# Side-chain swaps in a minibinder against an XRE family regulator

The target was a putative XRE family transcriptional regulator from Actinomycetes, possibly a single domain of it.

Target sequence: MADSDGGMPDLAERLDHLFRTVPRPGGRGLWSNEQASVELARQGTPMSAAYLSQLRNGKRDNPSARHLNALASLFAVPISYFFDSDTADKINNDLRLLSAIRDSDVQAIALRAHGLSPDGLASVKGIIDHIRKVEQLPDEGDPTDDVDQDPPSRPE

Starting binder: PSAAEEERRFARAIVLRFFEPVVNDDDDDDETPEERAARIRVAAILSLLFLESVERRIEREERR

Predicted structure:
């Protein structure tokens, strides 16, 4: 068997995902390796752009705890993002939602819905729900699709 | 700070990273001031819905 049990096996994927999804503070786009390197040095934990590239490509897979803390702070995620798979899944789902909300097509739809009456919004929601059913997409919200979700909360 | 308080703090920090580009976008080629304000309001509402979804997740986890 190959020695595949060293380091953090998903580190490269998790770090690269952060670089591709989390904007820099101040709304100035995504971090390049060079921009991240400059900011990490400013914060007291220098990491070269080449080292960052090697972490993202998986050529390096065992950064120090100090380096991981600095990276977590840079992307505003808890350090457990790099260690705990349940935490990584939760945060990746959050990033997917945030990225989709900022999607220009989703924003355009939301802007066109702005200013509709309550009846108009209900109609739009109904149309969206219908299309999702036609496309066999899951409902939004919790993944519980067994039995009735509407508890009888009207005893009056 | 509890794990729930820390998760809320991170959620607030991360949503801001996605909201700031919308506010700081000064592209107004064909956009009126009213259209810009509506776009920012939509982004703010979506950001608040995200934070609410995180809060509901935290509450489910604390019950379980």
């Amino acid at each position: 068997m190959a020695d595949s049990d060293g380091g953090m096996p998903d580190l490269a994927e998790r770090l690269d995902h952060l670089f591709r999804t989390v904007p820099r503070p101040g709304g100035r786009g995504l971090w390049s390796n060079e921009q991240a390197s400059v900011e990490l040095a400013r914060q007291g934990t220098p990491m070269s752009a080449a080292y960052l590239s090697q972490l993202r490509n998986g050529k390096r897979d065992n950064p120090s705890a100090r380096h991981l803390n600095a990276l977590a702070s840079l992307f505003a995620v808890p350090i457990s993002y790099f260690f705990d798979s349940d935490t990584a899944d939760k945060i990746n789902n959050d990033l997917r939602l945030l990225s989709a909300i900022r999607d220009s097509d989703v924003q355009a739809i939301a802007l066109r819905a702005h200013g509709l009456s309550p009846d108009g919004l209900a109609s739009v929601k109904g149309i969206i729900d219908h299309i999702r059913k036609v496309e066999q997409l899951p409902d939004e919200g919790d993944p519980t699709d067994d039995v009735d979700q509407d508890p009888p909360s009207r005893p009056e | 700070p509890s794990a729930a308080e820390e998760e809320r703090r991170f959620a607030r920090a991360i949503v801001l990273r996605f909201f700031e580009p919308v506010v700081n976008d000064d592209d107004d080629d064909d956009e009126t001031p009213e259209e810009r304000a509506a776009r920012i309001r939509v982004a703010a509402i979506l950001s608040l819905l995200f934070l609410e979804s995180v809060e509901r997740r935290i509450e489910r986890e604390e019950r379980r």

All structures and outcomes here were computed, not measured, and each effect came from comparing predicted interfaces.

## Step 1

The binder received asparagine in place of Arg17 and valine in place of Phe18 on its first helix, with aspartates in place of Ala38 and Glu61 on its second. Arg17 had hydrogen-bonded to the target's backbone at Pro23 and Leu74, and Phe18 had nestled among target Val22, Pro23, Leu95, Leu98, Ser99 and Arg102. Ala38 had touched target His114, and Glu61 had paired with target Lys90.

As modeled, the swaps appeared to impair binding severely. No reliable pose emerged, so the starting design remained the reference. Shortening two well-connected neighbors at once may have removed an anchor.

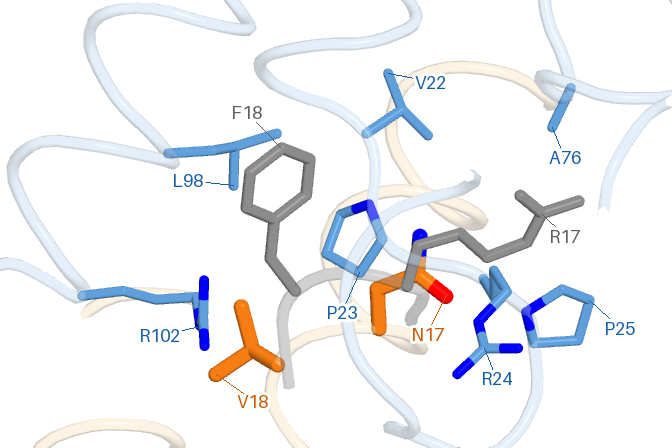
Asn17 and Val18, overlaid on the earlier pose near target Pro23, Leu98 and Arg102, with old side chains gray, new ones orange and target residues blue. These views use one predicted model apiece and draw its polar contacts as dashes; a bond that most other predictions lack is treated as absent in the text.

## Step 2

This step put glutamine in place of Ala13, methionine in place of Ile14, isoleucine in place of Phe18 and tryptophan in place of Arg60. Ala13 had grazed target Ala76, Ile14 and Phe18 had shared target Val22, Leu95 and Leu98, and Arg60 had paired with target Asp142.

With these in place, the binder was predicted to bind far worse, and the reference stood. The pose moved, and although Gln13 reached target Ala76, both Met14 and Ile18 missed target Leu95 and the Asp142 salt bridge vanished. Poorer filling of the hydrophobic patch probably contributed.

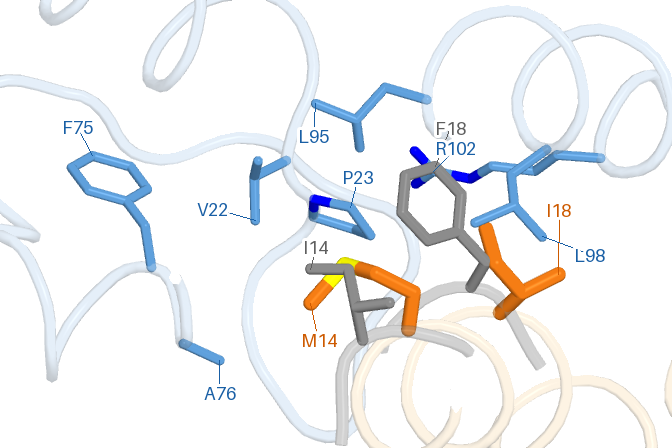
Ile18 and Met14 beside target Val22, Leu95 and Leu98.

## Step 3

Next came arginine in place of Leu16, tryptophan in place of Arg17 and glutamine in place of Arg64. Only Arg17 had steadily engaged the target, lying along its Val22, Pro23 and Pro25.

The swaps seemed to diminish predicted affinity sharply, yielding no trustworthy pose, and were dropped. Position 17 was the likeliest cause, since tryptophan lacks arginine's flexible reach and its several hydrogen-bond donors for backbone carbonyls.

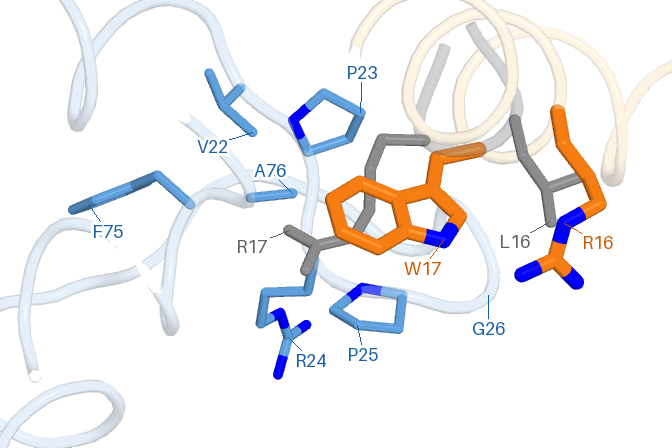
Trp17 and Arg16 near target Val22, Pro23 and Pro25.

## Step 4

The swaps were serine in place of Val15, tyrosine in place of Phe18, leucine in place of Glu20 and lysine in place of Arg41. Val15 and Phe18 had both rested on target Leu98. Glu20 had hydrogen-bonded to the backbone of target Gly26, and Arg41 to target His114.

With this set, modeled binding weakened greatly, and the reference was kept. In a shifted pose, Tyr18 bonded to the backbone of target Thr21 but lost target Val22 and Leu95. Ser15 only brushed target Leu98, and positions 20 and 41 lost their hydrogen bonds. Adding hydroxyls to a greasy patch may have been costly.

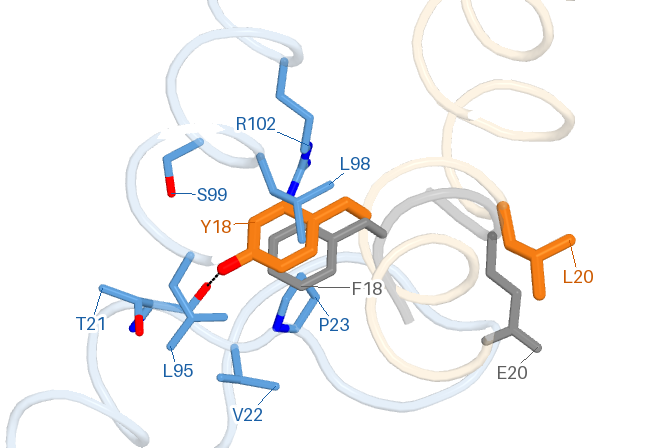
Tyr18 and Leu20, with target Thr21, Pro23 and Leu98.

## Step 5

Here the binder took tyrosine in place of Phe10, methionine in place of Phe18 and phenylalanine in place of Ser47. Phe10 had covered the target loop from Ala76 to Pro78, and Phe18 the patch around target Leu98. Ser47, on the second helix, had made no lasting contact.

The modeled combination appeared to enhance binding and became the reference. Tyr10 hydrogen-bonded to target Asp94, while Phe47 settled against target Leu98, Ile101 and Arg102. Met18 gave up target Val22 and Leu95, so the new bond and the ring on previously unused hydrophobic surface were the more plausible benefits.

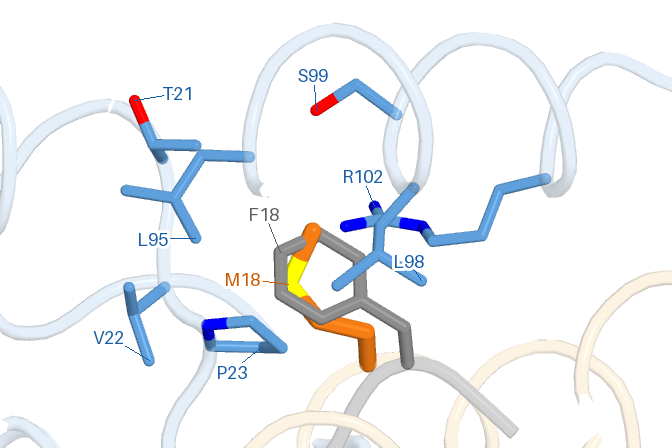
Met18 among target Pro23, Leu98, Ser99 and Arg102.

## Step 6

This step tried methionine in place of Arg17 and lysine in place of Arg57. Arg17 had still held the target's backbone at Pro23 and Leu74. Arg57, late in the second helix, had lain against target Lys90 and formed a salt bridge with target Asp94.

So altered, the binder was expected to bind much worse. It had no dependable pose and was set aside. Methionine keeps length and lysine keeps charge, which suggested that arginine's guanidinium group mattered at one or both sites.

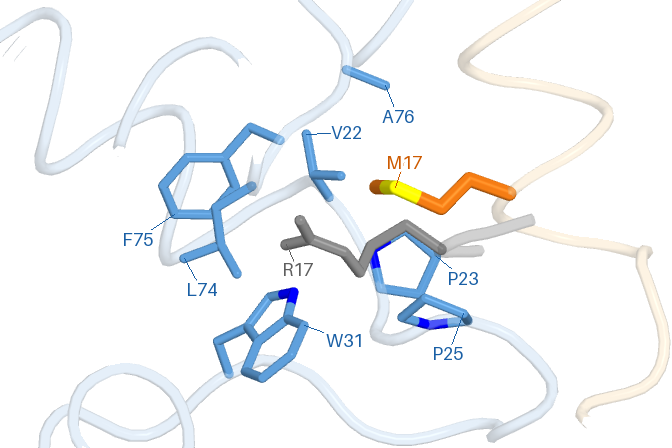
Met17 near target Pro23, Pro25 and Leu74.

## Step 7

The binder received alanine in place of Pro21, asparagine in place of Phe47 and glycine in place of Ser53. Pro21 had touched target Pro23 and Gly27, Phe47 had covered target Leu98 and Ile101, and Ser53 had no regular partner.

These swaps seemed to diminish computed affinity, leaving the reference unchanged. Ala21 met target Pro23 and Arg102, but Asn47 merely skimmed the surface that the ring had covered. A small polar group probably suited that surface poorly, and glycine may also have loosened the helix.

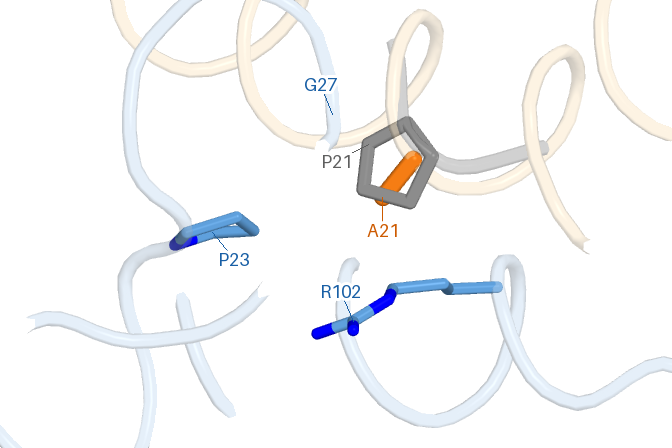
Ala21 with target Pro23, Gly27 and Arg102.

## Step 8

The swaps were serine in place of Glu20, alanine in place of Val42 and arginine in place of Glu61. Glu20 had bonded to target Gly26, Val42 had touched target Gln107 and Leu111, and Glu61 had paired with target Lys90.

With all three, predicted binding held about steady, and none was adopted. Ser20 lost the hydrogen bond, Ala42 kept only target Gln107, and Arg61 brought a positive charge near target Lys90. The lost interactions were apparently dispensable in this setting.

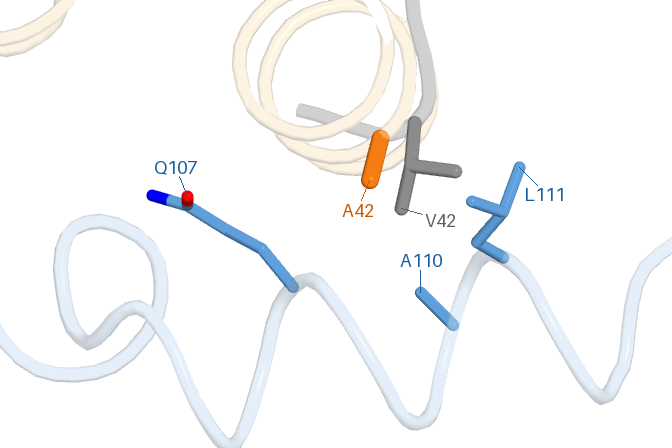
Ala42 near target Gln107, Ala110 and Leu111.

## Step 9

The second helix took valine in place of Ala38 and leucine in place of Arg57. Ala38 had touched target Leu111, and Arg57 had formed the salt bridge to target Asp94.

In the model, the pair appeared to impair binding heavily. No credible pose was found, and the reference stayed. Leucine cannot pair with aspartate, a likely liability, though valine's bulk and weaker helix preference could also have hurt.

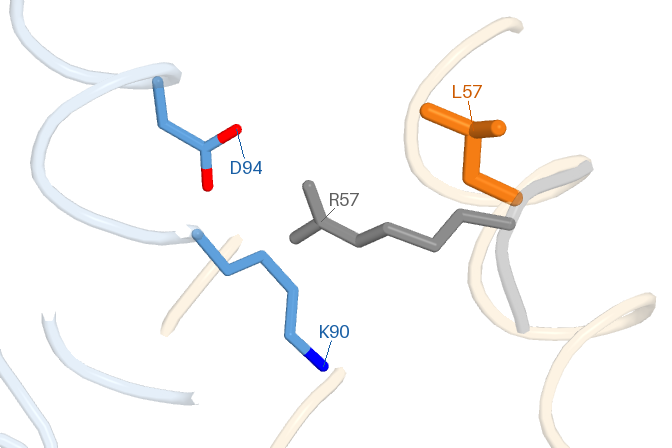
Leu57, overlaid on the earlier pose beside target Lys90 and Asp94.

## Step 10

This step put phenylalanine in place of Met18 and glutamate in place of Arg41. Met18 had touched target Pro23, Leu98, Ser99 and Arg102, while Arg41 no longer had a steady partner.

With these in place, the binder plausibly bound better, according to the prediction, and became the reference. The restored ring recovered target Val22 and Leu95. The pose also shifted, bringing Glu41 against target Leu121 and binder Ile45 against target Val124. Fuller packing at position 18 offered one explanation, although neither swap was tested alone.

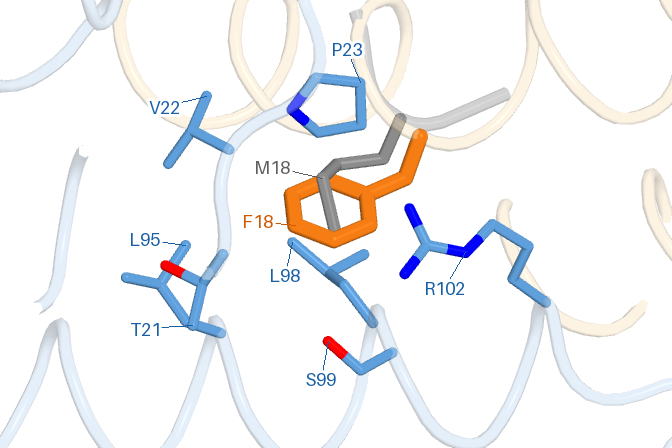
Phe18 among target Val22, Leu95 and Leu98, with the old binder overlaid on the new pose.

## Step 11

Next came tyrosine in place of Leu16, glutamate in place of Asp25, leucine in place of Ile45 and glutamate in place of Arg57. Leu16 and the loop residue Asp25 had no stable contacts. Ile45 had rested on target Val124, and Arg57 had paired with target Asp94.

The set seemed to diminish predicted affinity greatly and was discarded. The binder moved, positions 45 and 57 disengaged, and binder Glu61 lost target Lys90. Reversing the charge that faced target Asp94 probably turned attraction into repulsion.

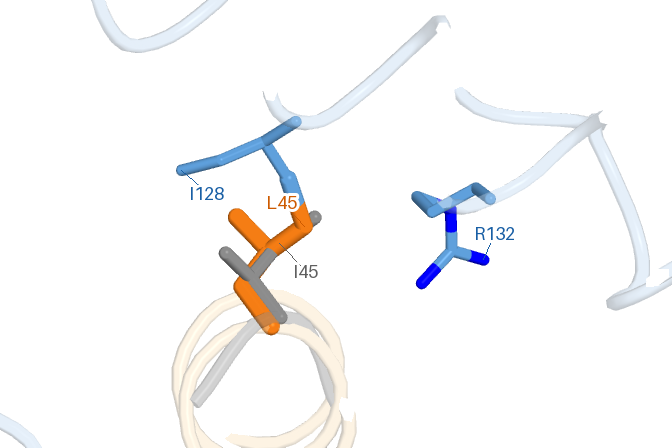
Leu45 near target Ile128 and Arg132, with the old binder overlaid on the new pose.

## Step 12

The swaps were glutamine in place of Arg8, methionines in place of Glu41 and Glu55, and tyrosine in place of Glu59. Only Glu41 had consistently touched the target, at Leu121.

With these, computed binding weakened sharply, so the reference remained. Met41 still touched target Leu121, and the other three stayed unengaged. Elsewhere, binder Glu7 lost a salt bridge to target Lys90, and binder Arg17 left target Ala76. The contacts did not explain so large a drop.

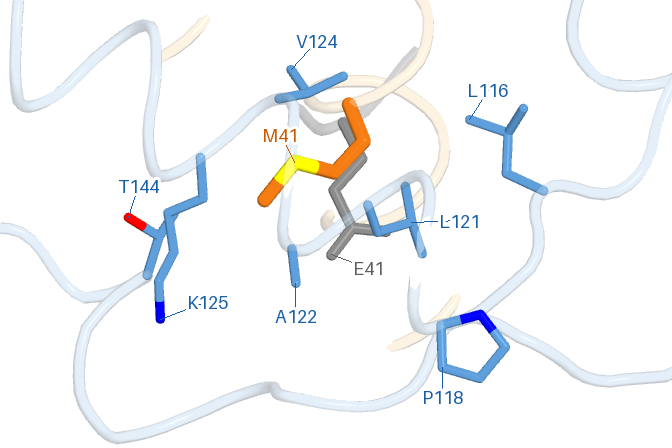
Met41 near target Leu121, Val124 and Lys125.

## Step 13

The binder took phenylalanine in place of Arg17, valine in place of Ile45, histidine in place of Phe50 and leucine in place of Glu59. Arg17 had made its backbone bonds, Ile45 had touched target Val124, and Phe50 had lain on target Asp94, Leu97 and Leu98. Glu59 had no steady partner.

As modeled, this appeared to impair binding severely, and the variant, lacking a convincing pose, was dropped. Like the earlier replacements for Arg17, phenylalanine probably could not reproduce its hydrogen bonding. A more polar ring at position 50 may have added to the loss.

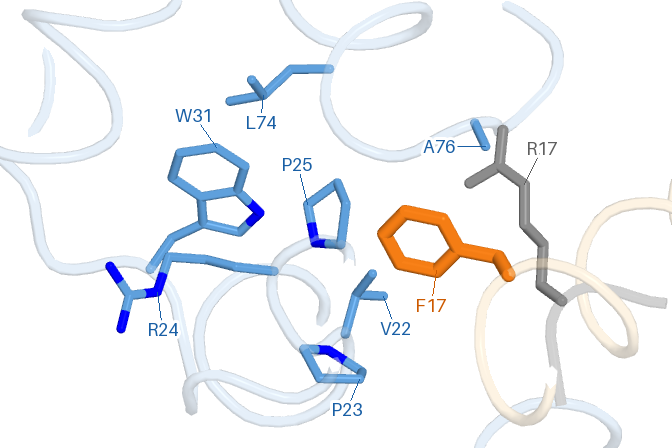
Phe17 near target Pro23, Pro25 and Leu74.

## Step 14

This step tried isoleucine in place of Leu16, lysine in place of Glu20, tryptophan in place of Phe47 and valine in place of Leu48. Leu16 had been unengaged and Glu20 had bonded to target Gly26. Phe47 had covered target Leu98 and Ile101, and Leu48 had touched target Ile128.

The resulting binder was predicted to bind far worse, and the reference held. The pose changed, none of the new residues kept a contact, and binder Arg17 and Phe18 lost some packing. Tryptophan may have been too large for the space that phenylalanine filled.

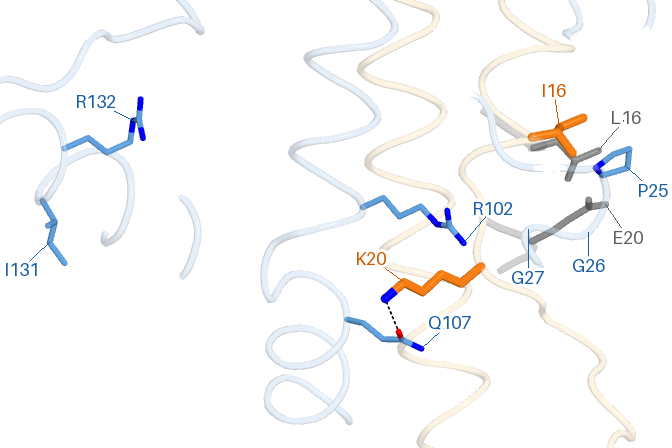
Lys20 and Ile16, with target Pro25, Gly26 and Gly27.

## Step 15

The first helix received asparagine in place of Tyr10, threonine in place of Ala13, leucine in place of Ile14 and alanine in place of Pro21. Tyr10 had bonded to target Asp94, and Ala13 had grazed target Ala76. Ile14 had touched target Val22, Leu95 and Leu98, and Pro21 target Pro23 and Gly27.

The swaps seemed to enhance predicted affinity, and all four entered the reference. In an adjusted pose, Asn10, Thr13 and Leu14 all met target Ala76, Leu14 kept isoleucine's partners, and Ala21 touched target Arg102. A closer fit around Ala76 may have outweighed the lost hydrogen bonds from position 10 to target Asp94 and from binder Arg17 to target Pro23. Ala21 had also appeared in step 7, so its own contribution was unclear.

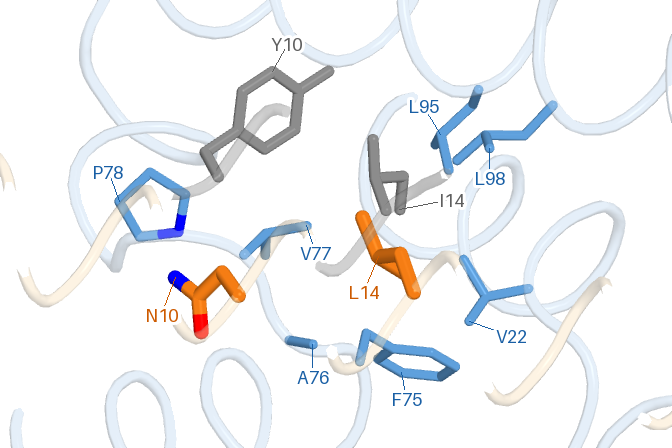
Leu14 and Asn10 near target Val22, Ala76 and Val77.

## Step 16

The swaps were glutamine in place of Glu7 and tyrosine in place of Arg39. Glu7 had formed a salt bridge with target Lys90, while Arg39 had only brushed target Gln107.

With this pair, modeled binding weakened, and the reference stood. Tyr39 leaned on target Gln107, but the pose shifted and both Gln7 and binder Arg57 were out of touch with target Lys90. Neutralizing position 7 may have loosened this charged cluster.

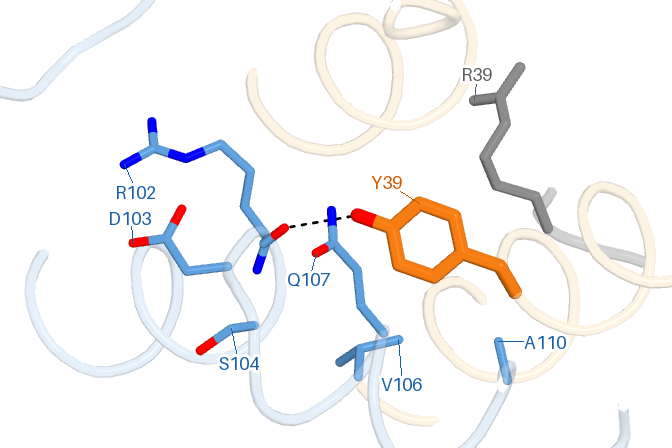
Tyr39 near target Val106, Gln107 and Ala110.

## Step 17

The binder took asparagine in place of Phe18 and leucine in place of Ala43. Phe18 had touched target Thr21, Pro23, Leu95, Leu98, Ser99 and Arg102, whereas Ala43 had skimmed target Ile101 and Gln107.

The modeled swaps appeared to impair binding and were not kept. Leu43 reached target Gln107 and Asn18 hydrogen-bonded to target Arg102, but both Asn18 and binder Leu14 missed target Leu98. The new polar bond probably could not repay the lost hydrophobic packing.

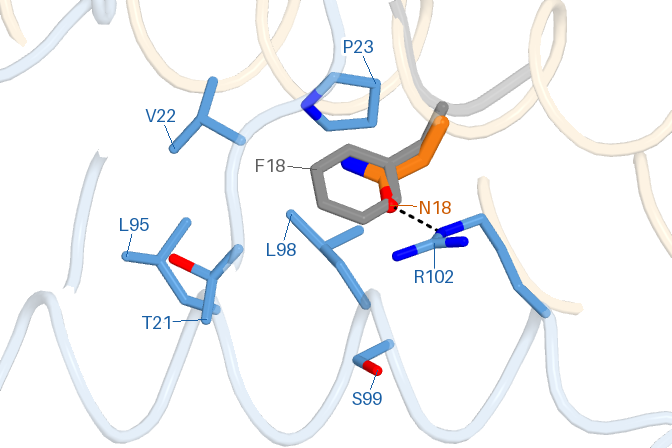
Asn18 near target Pro23, Leu98 and Arg102.

## What the target wanted

The best design was the reference from step 15, predicted to bind far better than the start, with a confidently modeled interface. It differed from the start at Asn10, Thr13, Leu14, Ala21, Glu41 and Phe47.

Final binder: PSAAEEERRNARTLVLRFFEAVVNDDDDDDETPEERAARIEVAAILFLLFLESVERRIEREERR

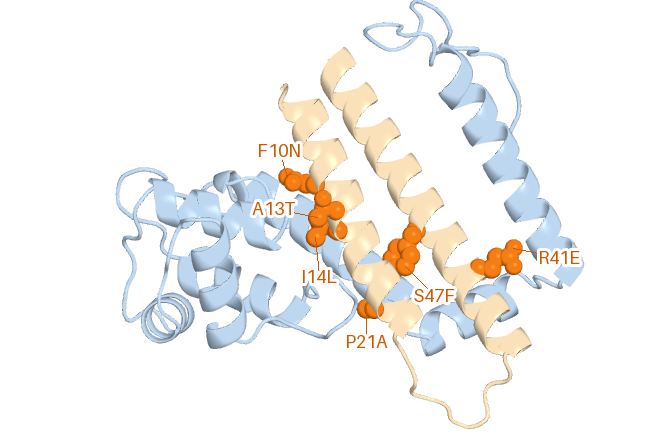
The whole final complex, with the target pale blue, the binder pale orange and side chains that differ from the start as orange spheres.

The predictions favored a hydrophobic center around target Leu98, supplied by binder Leu14, Phe18, Phe47 and Phe50, with Leu46 on target Ile101 and Ile45 on target Val124 and Ile128. Phenylalanine covered the most at positions 18 and 47, and modest side chains at 10 and 13 suited the target's Ala76 loop.

They also favored arginine at binder position 17, reaching the backbone of target Leu74, and at 57, pairing with target Asp94. Every variant that replaced either fared far worse in the models. Glutamate at binder position 7 appeared useful opposite target Lys90, while positions 20, 42 and 61 tolerated some change.

Because swaps always came in groups, these preferences remained inferences. The predictions argued against replacing either arginine, putting polar side chains at 18 or 47, enlarging 47 to tryptophan, or assuming that residues without target contacts were free to change.